User: The target is the bacterial ribosomal-processing cysteine protease Prp: MIRIATNGLTACQITGHAGYAPKGSDIVCAAVTGIWIGLGFSLEAHSDCLIDVKEIDDGYTMTISHPDASSDLLMKAFITSVSVIADSYPKHIKVITS

The starting binder is a nanobody, numbered sequentially along its chain: QVKLEESGGGSVQTGGSLRLTCAASGRAISRYVVGWFRQAPGKEREFVSGINMDGSITGYADSVKGRFTISRDNAKNTVDLQMNSLKPEDTAIYYCAASVEYERNFAEIPYGYWGQGTQVTVSS

The predicted pose of the binder on its target:
């Protein structure tokens, strides 16, 4: 199961594995990975915030300092996007908002 | 956005040395993990070397380990690749690339910003 945790605007964490199909054929894992990568580069390209991406034991964290209106919108879009995928594959993805 | 420009390419004989420089503009290179890649004619682009944001972790493809050294100078806004003991199989266009993601395997992280490339030719 992939677990996505966020405070809504300035931090998100992705851990675990979808376990939907073998590595290389797991469309659930590919969808979430693409959304995660897109968030990082969109924040860099389309906002003036500062991001810090770190590896942890079973995944990654991304934190935003100096958030702005663009980074707030991009975080909301990220949460919407992963929530849509989680609704389609509830046994494989969980989104936790705090 | 960051722009990357490679320099230092050229022609050398087998056993020679070249130093490639990746210069950043637009944003500080210290924001990024930086990788060097190369592409020979008719082949896929392949990983050469990578360095994390503060330079504390480096990685190399097996084919260049011991011959190439990656380094960064965040004050000069550059990342360099010192290439020693060059071989004809090192002939390629060399690209620097930048990523906002952090990863222990520099060959497998997504790189979103790329330079235009610099040609390295090693003659027998």
């Amino acid at each position: 199961m992939i677990r996505i945790a966020t405070n809504g605007l300035t931090a998100c964490q992705i851990t675990g594995h979808a376990g939907y199909a073998p590595k290389g054929s797991d469309i659930v894992c590919a969808a979430v990975t693409g959304i995660w990568i897109g968030l990082g580069f969109s924040l860099e390209a389309h906002s003036d915030c500062l991001i810090d991406v770190k590896e942890i034991d079973d995944g990654y964290t991304m934190t935003i300092s100096h958030p702005d209106a663009s980074s707030d919108l991009l975080m909301k879009a990220f949460i919407t996007s992963v929530s849509v995928i989680a609704d389609s594959y509830p046994k494989h993805i969980k989104v936790i908002t705090s | 956005q960051v722009k990357l420009e490679e320099s230092g390419g050229g022609s050398v004989q087998t056993g020679g040395s070249l130093r490639l420089t990746c210069a950043a503009s637009g944003r500080a290179i210290s924001r990024y993990v930086v990788g060097w890649f190369r592409q020979a004619p008719g082949k896929e682009r392949e990983f050469v070397s990578g360095i994390n944001m503060d330079g504390s972790i480096t990685g190399y493809a097996d084919s260049v380990k011991g011959r190439f050294t990656i380094s960064r100078d965040n004050a000069k806004n550059t990342v360099d690749l010192q290439m020693n003991s060059l071989k004809p199989e090192d002939t390629a266009i060399y690209y620097c690339a930048a990523s906002v993601e952090y990863e222990r395997n520099f060959a497998e992280i997504p790189y979103g910003y790329w330079g235009q490339g610099t040609q390295v030719t090693v003659s027998s």

How does it sit on the target?

Expert: The prediction finds no convincing placement for it. All structures and outcomes here are computed, and none has been confirmed by experiment. Each design changes the binder and is compared with the parent sequence, meaning the best one so far.

User: Is complex formation favoured or disfavoured by p.Tyr102Ser, p.Gly112Tyr and p.Tyr113Arg?

Expert: Disfavoured, the prediction says. These CDR3 changes remove two aromatic rings and add another, but neither version docks reliably, so contacts cannot explain the drop.

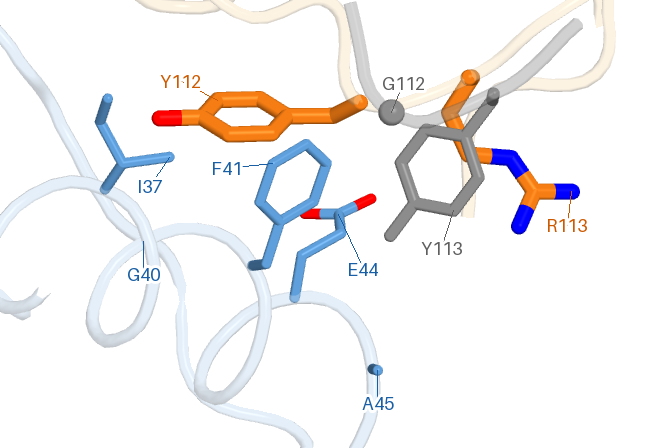
Changes p.Tyr113Arg and p.Gly112Tyr with target Ile37, Phe41 and Glu44; in close-ups, old side chains are gray, new ones orange and target residues blue. Each close-up shows one of several predicted models, with close polar atoms joined by dashes; the text follows the consensus of the predictions, so the two can differ.

User: Say what p.Ala98Tyr, p.Arg104His and p.Pro110Asn do to the interaction.

Expert: They are predicted to loosen it. CDR3 gains a ring and loses a positive charge and a rigid proline, while its placement remains uncertain.

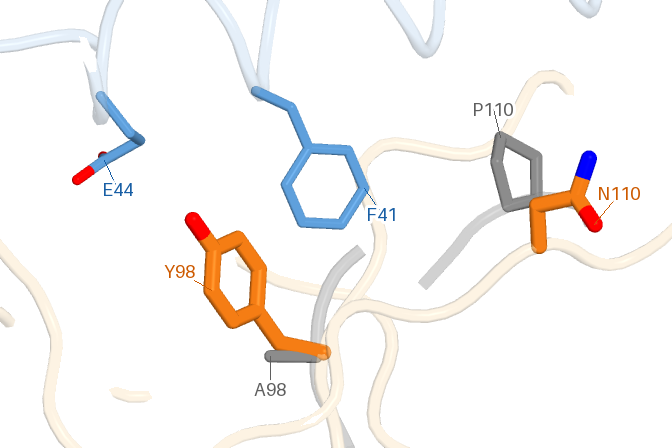
Changes p.Pro110Asn and p.Ala98Tyr with target Phe41 and Glu44, the old binder overlaid on the new pose.

User: Any binding penalty from p.Val100Asn, p.Tyr102Phe and p.Gly112Tyr?

Expert: Yes, a predicted penalty. All three lie in CDR3, and again there are no trustworthy contacts to interpret.

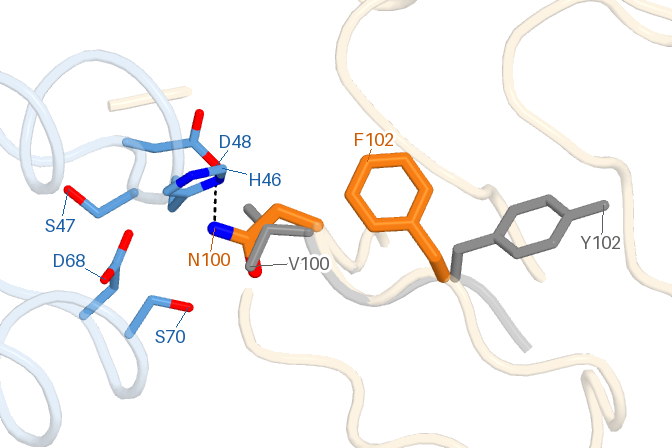
Changes p.Val100Asn and p.Tyr102Phe with target His46, Ser47 and Asp48, the old binder overlaid on the new pose.

User: Does the variant with p.Tyr32Thr, p.Ala98Leu and p.Tyr102Phe bind more tightly than the parent sequence?

Expert: No; modelled binding is weaker. Trimming a CDR1 side chain and making CDR3 more hydrophobic leaves the docking unresolved.

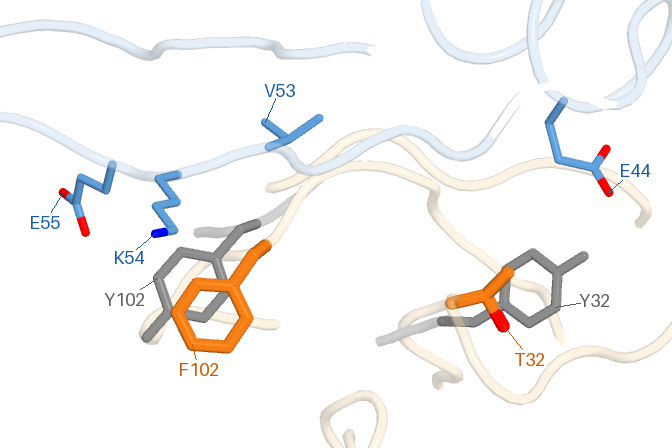
Changes p.Tyr102Phe and p.Tyr32Thr with target Glu44, Val53 and Glu55.

User: Is the effect of p.Arg27Tyr, p.Arg31Leu and p.Gly112Gln on affinity positive, negative or null?

Expert: Negative, as computed. CDR1 gives up two positive charges and CDR3 a flexible glycine, but without a dependable pose the cause is unclear.

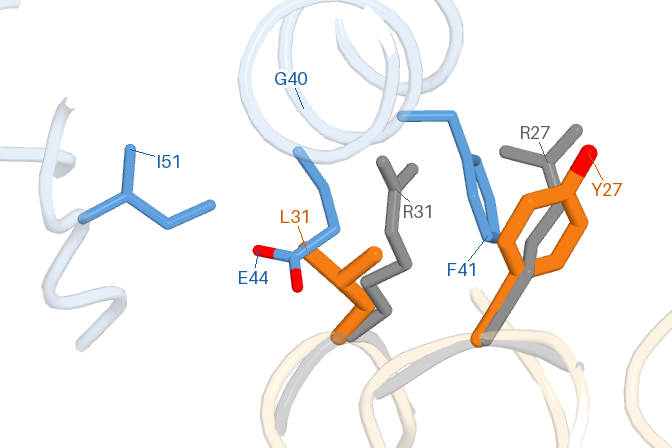
Changes p.Arg27Tyr and p.Arg31Leu with target Phe41, Glu44 and Ile51, the old binder overlaid on the new pose.

User: Will the target be bound less tightly after p.Gly112Leu?

Expert: Yes, less tightly in the prediction. Leucine may restrict a CDR3 backbone that glycine leaves free, though neither version settles into place.

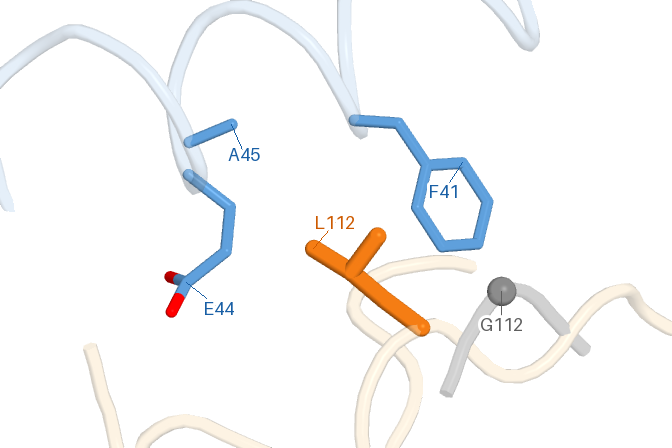
Change p.Gly112Leu with target Phe41, Glu44 and Ala45.

User: Do p.Met53Arg, p.Glu101Phe and p.Glu103Leu favour or disfavour the complex?

Expert: They strongly favour it in the model, and this becomes the parent sequence. A defined pose appears. In CDR3, Phe101 rests against the target's helical Trp36, Ile37, Gly40 and Phe41 and its strand residue Val53, while Leu103 meets target Tyr60. In CDR2, Arg53 forms a salt bridge with target Asp52. Hydrophobic side chains plausibly suit this nonpolar patch better than glutamates, which are costly to bury, though the three changes share the credit.

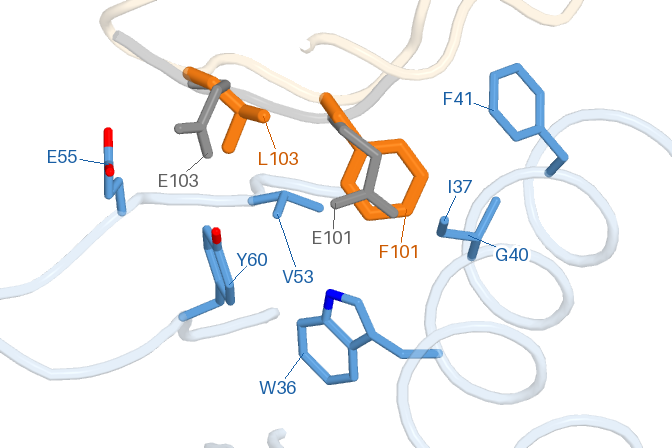
Changes p.Glu101Phe and p.Glu103Leu with target Trp36, Ile37, Phe41, Val53 and Tyr60.

User: What does p.Phe101Asn do to the interaction?

Expert: It loosens the predicted interaction sharply. Asparagine only grazes target Trp36, Ile37, Phe41 and Val53, and loses target Gly40. This lone change isolates the position: a small polar side chain apparently cannot replace the ring's broad hydrophobic contact.

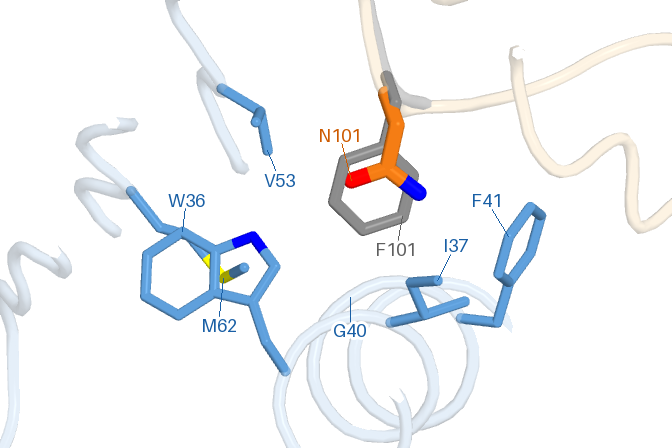
Change p.Phe101Asn with target Trp36, Ile37, Gly40, Phe41 and Val53.

User: Is there a binding penalty from p.Ser99Glu, p.Val100Trp and p.Pro110Val?

Expert: Yes, a large predicted one, and the defined pose disappears. In the parent sequence, Ser99 brushes target Phe41, Val100 nestles against target Gly40, Phe41, Glu44 and Ile51, and Pro110 lies on target Ile37. Tryptophan may crowd that snug site, or glutamate may bury a charge.

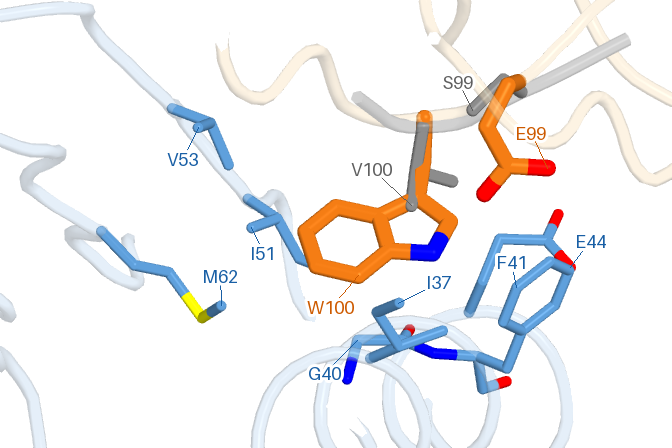
Changes p.Val100Trp and p.Ser99Glu with target Gly40, Phe41, Glu44 and Ile51.

User: With p.Phe101Tyr, p.Pro110Val and p.Tyr113Phe, is binding tighter than for the parent sequence?

Expert: No; it is predicted to be weaker. Tyr101 keeps the ring's contacts, reaches target Met62 and hydrogen-bonds to the target backbone at Trp36, Ile37 and Gly40. Val110 adds target Phe41, and Phe113 still lies against target Phe41 and Glu44. These richer contacts do not explain the loss, although burying a hydroxyl can cost more than its bonds repay.

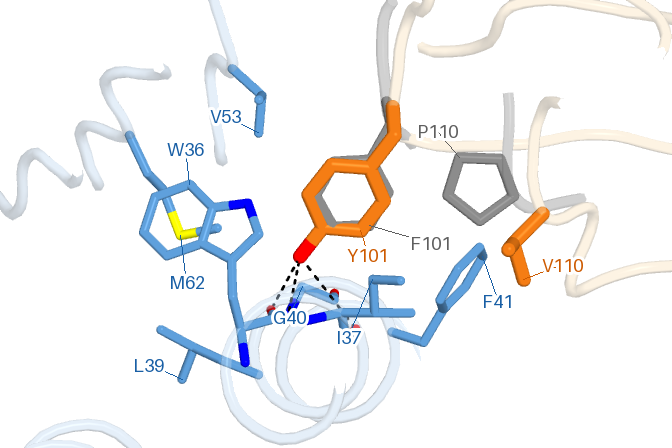
Changes p.Phe101Tyr and p.Pro110Val with target Trp36, Ile37, Phe41 and Met62.

User: Is the effect of p.Tyr102Glu on affinity positive, negative or null?

Expert: Positive, as computed, making this the parent sequence. The CDR3 tyrosine only skims target Val53 and Glu55. Glutamate sits near target Asp52, a like charge, so its own contacts do not explain the gain. The loop may seat better, since binder Phe101 now reaches target Met62 and binder Arg104 leans on target Glu55.

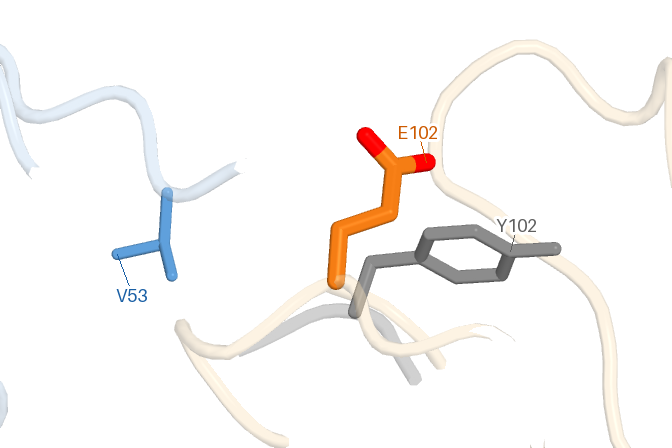
Change p.Tyr102Glu with target Val53.

User: Will the target be held less tightly after p.Val100Asn, p.Phe101Met and p.Asn105His?

Expert: Yes, much less tightly in the model. Asn100 trades valine's packing for a hydrogen bond to the backbone of target Gly40. Met101 loses target Trp36, Val53 and Met62, and His105 loses a faint contact with target Glu55. Thinning the hydrophobic centre is the likely cost.

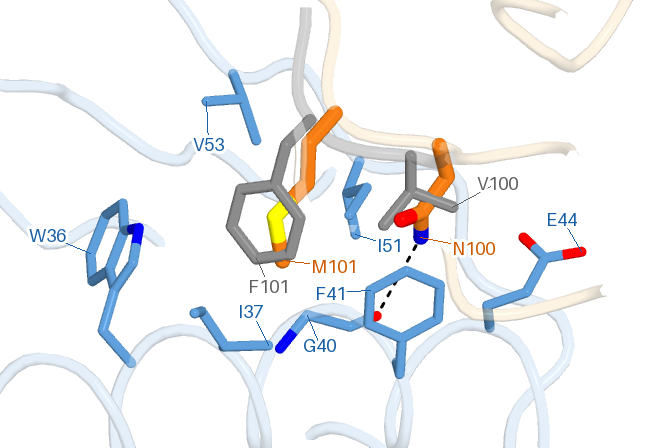
Changes p.Phe101Met and p.Val100Asn with target Trp36, Gly40, Phe41 and Val53.

User: Is complex formation favoured or disfavoured by p.Ala98Gly, p.Pro110Glu and p.Gly112Arg?

Expert: Strongly disfavoured, by prediction. Gly98 loses a light touch on target Phe41, position 110 shifts from target Ile37 to Phe41, and Arg112 presses on the same ring. Two charges against a nonpolar surface, with a less rigid loop, may account for it.

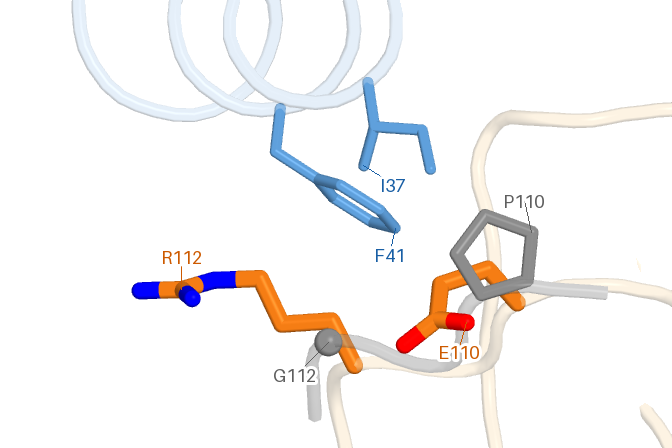
Changes p.Pro110Glu and p.Gly112Arg with target Ile37 and Phe41.

User: Say what p.Arg27Asn, p.Tyr111Trp and p.Gly112Trp do to the interaction.

Expert: They greatly loosen the modelled interaction. In CDR1, Asn27 manages a hydrogen bond to target Glu44, but the salt bridges from both Arg27 and Arg31 to that residue vanish. Trp112 lies against target Phe41, while Trp111 makes no lasting contact. The added bulk seemingly cannot offset the lost charge pairing.

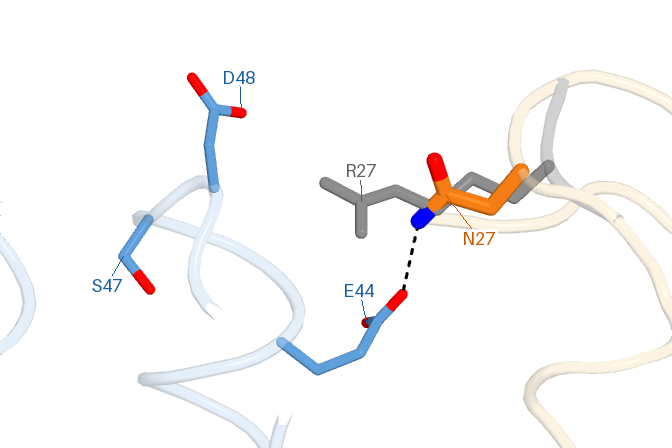
Change p.Arg27Asn with target Glu44, Ser47 and Asp48.

User: Any binding penalty from p.Val34Ile?

Expert: None predicted, and no bonus either, so the parent sequence stays. Neither side chain at this CDR1 position keeps contact with the target, which probably explains why an extra carbon matters so little.

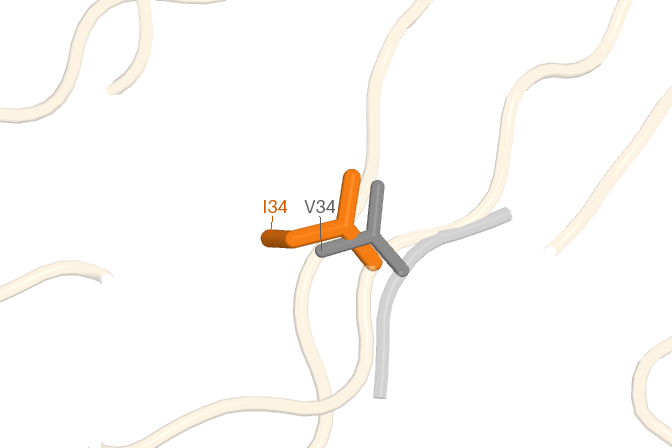
Change p.Val34Ile, with no target residue near enough to draw.

User: Does the variant with p.Arg31Val, p.Tyr111Ser and p.Tyr113Arg bind more tightly?

Expert: No; predicted binding is far weaker. Val31 gives up the salt bridge to target Glu44, and binder Arg27 loses its bridge too. Arg113 supplies a new one but forfeits tyrosine's packing against target Phe41 and Glu44. Ser111, like its predecessor, just brushes target Phe41. Relocating the charge apparently does not replace the original arrangement.

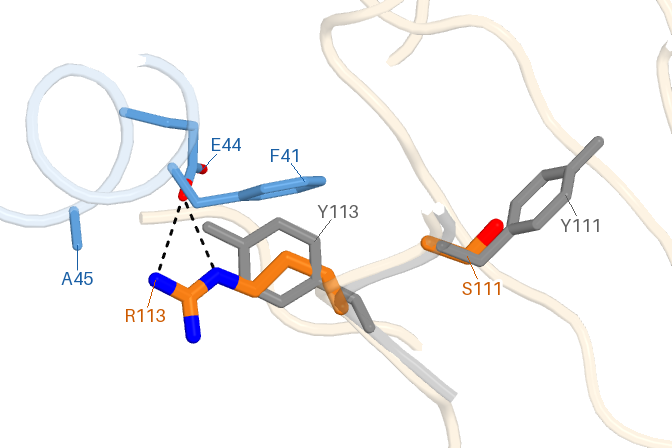
Changes p.Tyr113Arg and p.Tyr111Ser with target Phe41, Glu44 and Ala45.

User: Is the effect of p.Ser99Phe on affinity positive, negative or null?

Expert: Strongly negative in the prediction. Serine lightly touches target Phe41, whereas with phenylalanine the binder has no reliable placement. The earlier design with glutamate here also loses its pose, suggesting little room for a larger side chain.

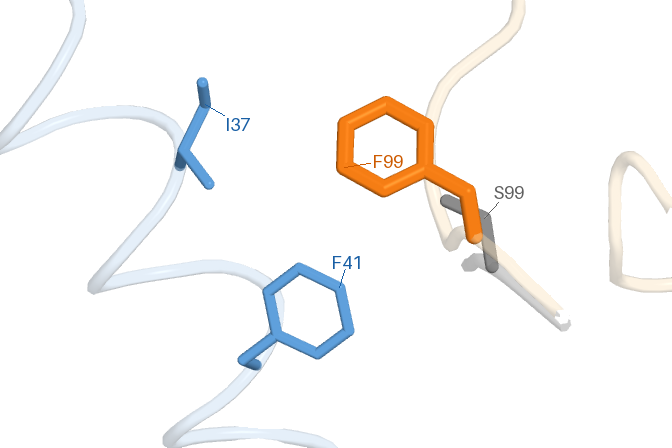
Change p.Ser99Phe with target Ile37 and Phe41.

User: Will the target be bound less tightly after p.Val34Met, p.Glu108Asp and p.Pro110Arg?

Expert: Yes, less tightly, as modelled. Positions 34 and 108 stay clear of the target, and Arg110 keeps proline's contact with target Ile37. Elsewhere, binder Arg53 loses a hydrogen bond to the backbone of target Ile51, and binder Phe101 loses target Met62. Proline may help shape the loop, but no design tests it alone.

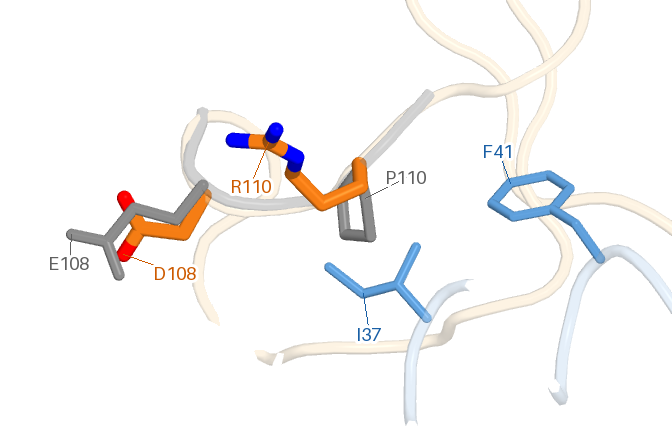
Changes p.Pro110Arg and p.Glu108Asp with target Ile37 and Phe41.

User: Do p.Ala28Pro, p.Arg53Lys and p.Ile57Ser favour or disfavour the complex?

Expert: They favour it in the prediction, and all three are kept. Pro28 in CDR1 and Ser57 in CDR2 make no stable target contact. Lys53 retains the hydrogen bond to the backbone of target Ile51 but drops the salt bridge to target Asp52. Binder Phe101 loses target Met62, while Glu102 gains backbone-to-backbone hydrogen bonds with target Val53 and Glu55. That pairing along the target's strand may explain the gain, though no single change can be credited.

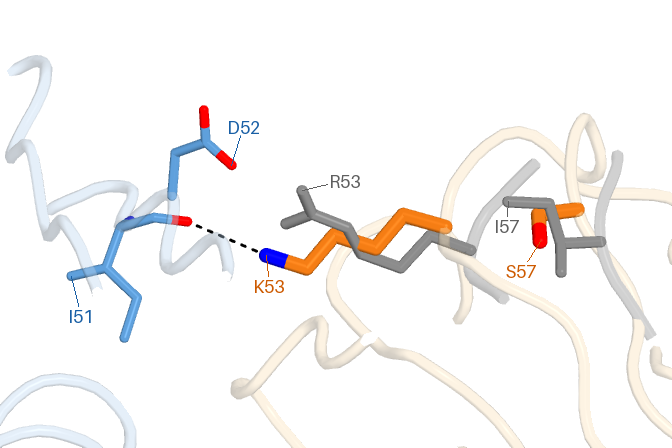
Changes p.Arg53Lys and p.Ile57Ser with target Ile51 and Asp52.

User: Which design is best overall?

Expert: That last one, which carries p.Ala28Pro, p.Met53Lys, p.Ile57Ser, p.Glu101Phe, p.Tyr102Glu and p.Glu103Leu relative to the start. Its predicted binding is far better than the starting design's, although confidence in the interface is only moderate.

Its sequence is: QVKLEESGGGSVQTGGSLRLTCAASGRPISRYVVGWFRQAPGKEREFVSGINKDGSSTGYADSVKGRFTISRDNAKNTVDLQMNSLKPEDTAIYYCAASVFELRNFAEIPYGYWGQGTQVTVSS

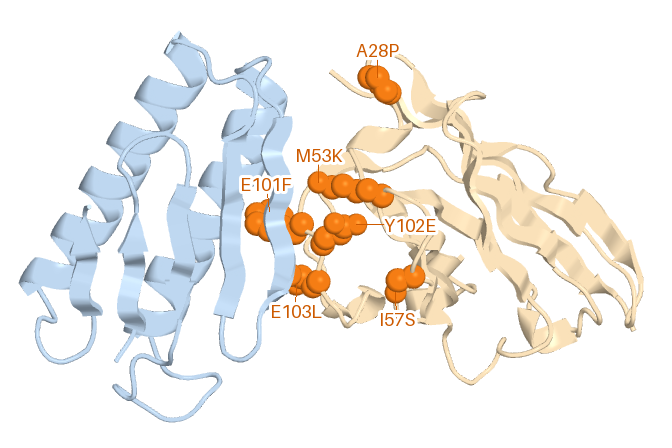
The final complex, with the target pale blue, the binder pale orange and side chains that differ from the start as orange spheres.

User: What does this target want from a binder?

Expert: The predictions favour a hydrophobic CDR3 centre covering the target's patch of Trp36, Ile37, Gly40, Phe41, Ile51 and Val53. Phenylalanine at binder position 101 has the clearest support, with compact Val100 beside it. Binder Leu103 covers target Tyr60, while Pro110 and Tyr113 flank target Phe41.

Around that centre, the favoured design pairs binder Arg27 and Arg31 with target Glu44, and Arg27 also with target Asp48. Binder Tyr32 hydrogen-bonds to target Glu44. Along the target's strand, the binder's Lys53 side chain and the backbone of its Glu102 and Arg104 supply further hydrogen bonds.

The predictions argue against a small polar residue at binder position 101 and bulk at 99. Less certainly, because the evidence comes mostly from combined changes, they discourage replacing Val100, Pro110 or Gly112, removing the CDR1 arginines, or placing charges against the target's nonpolar patch.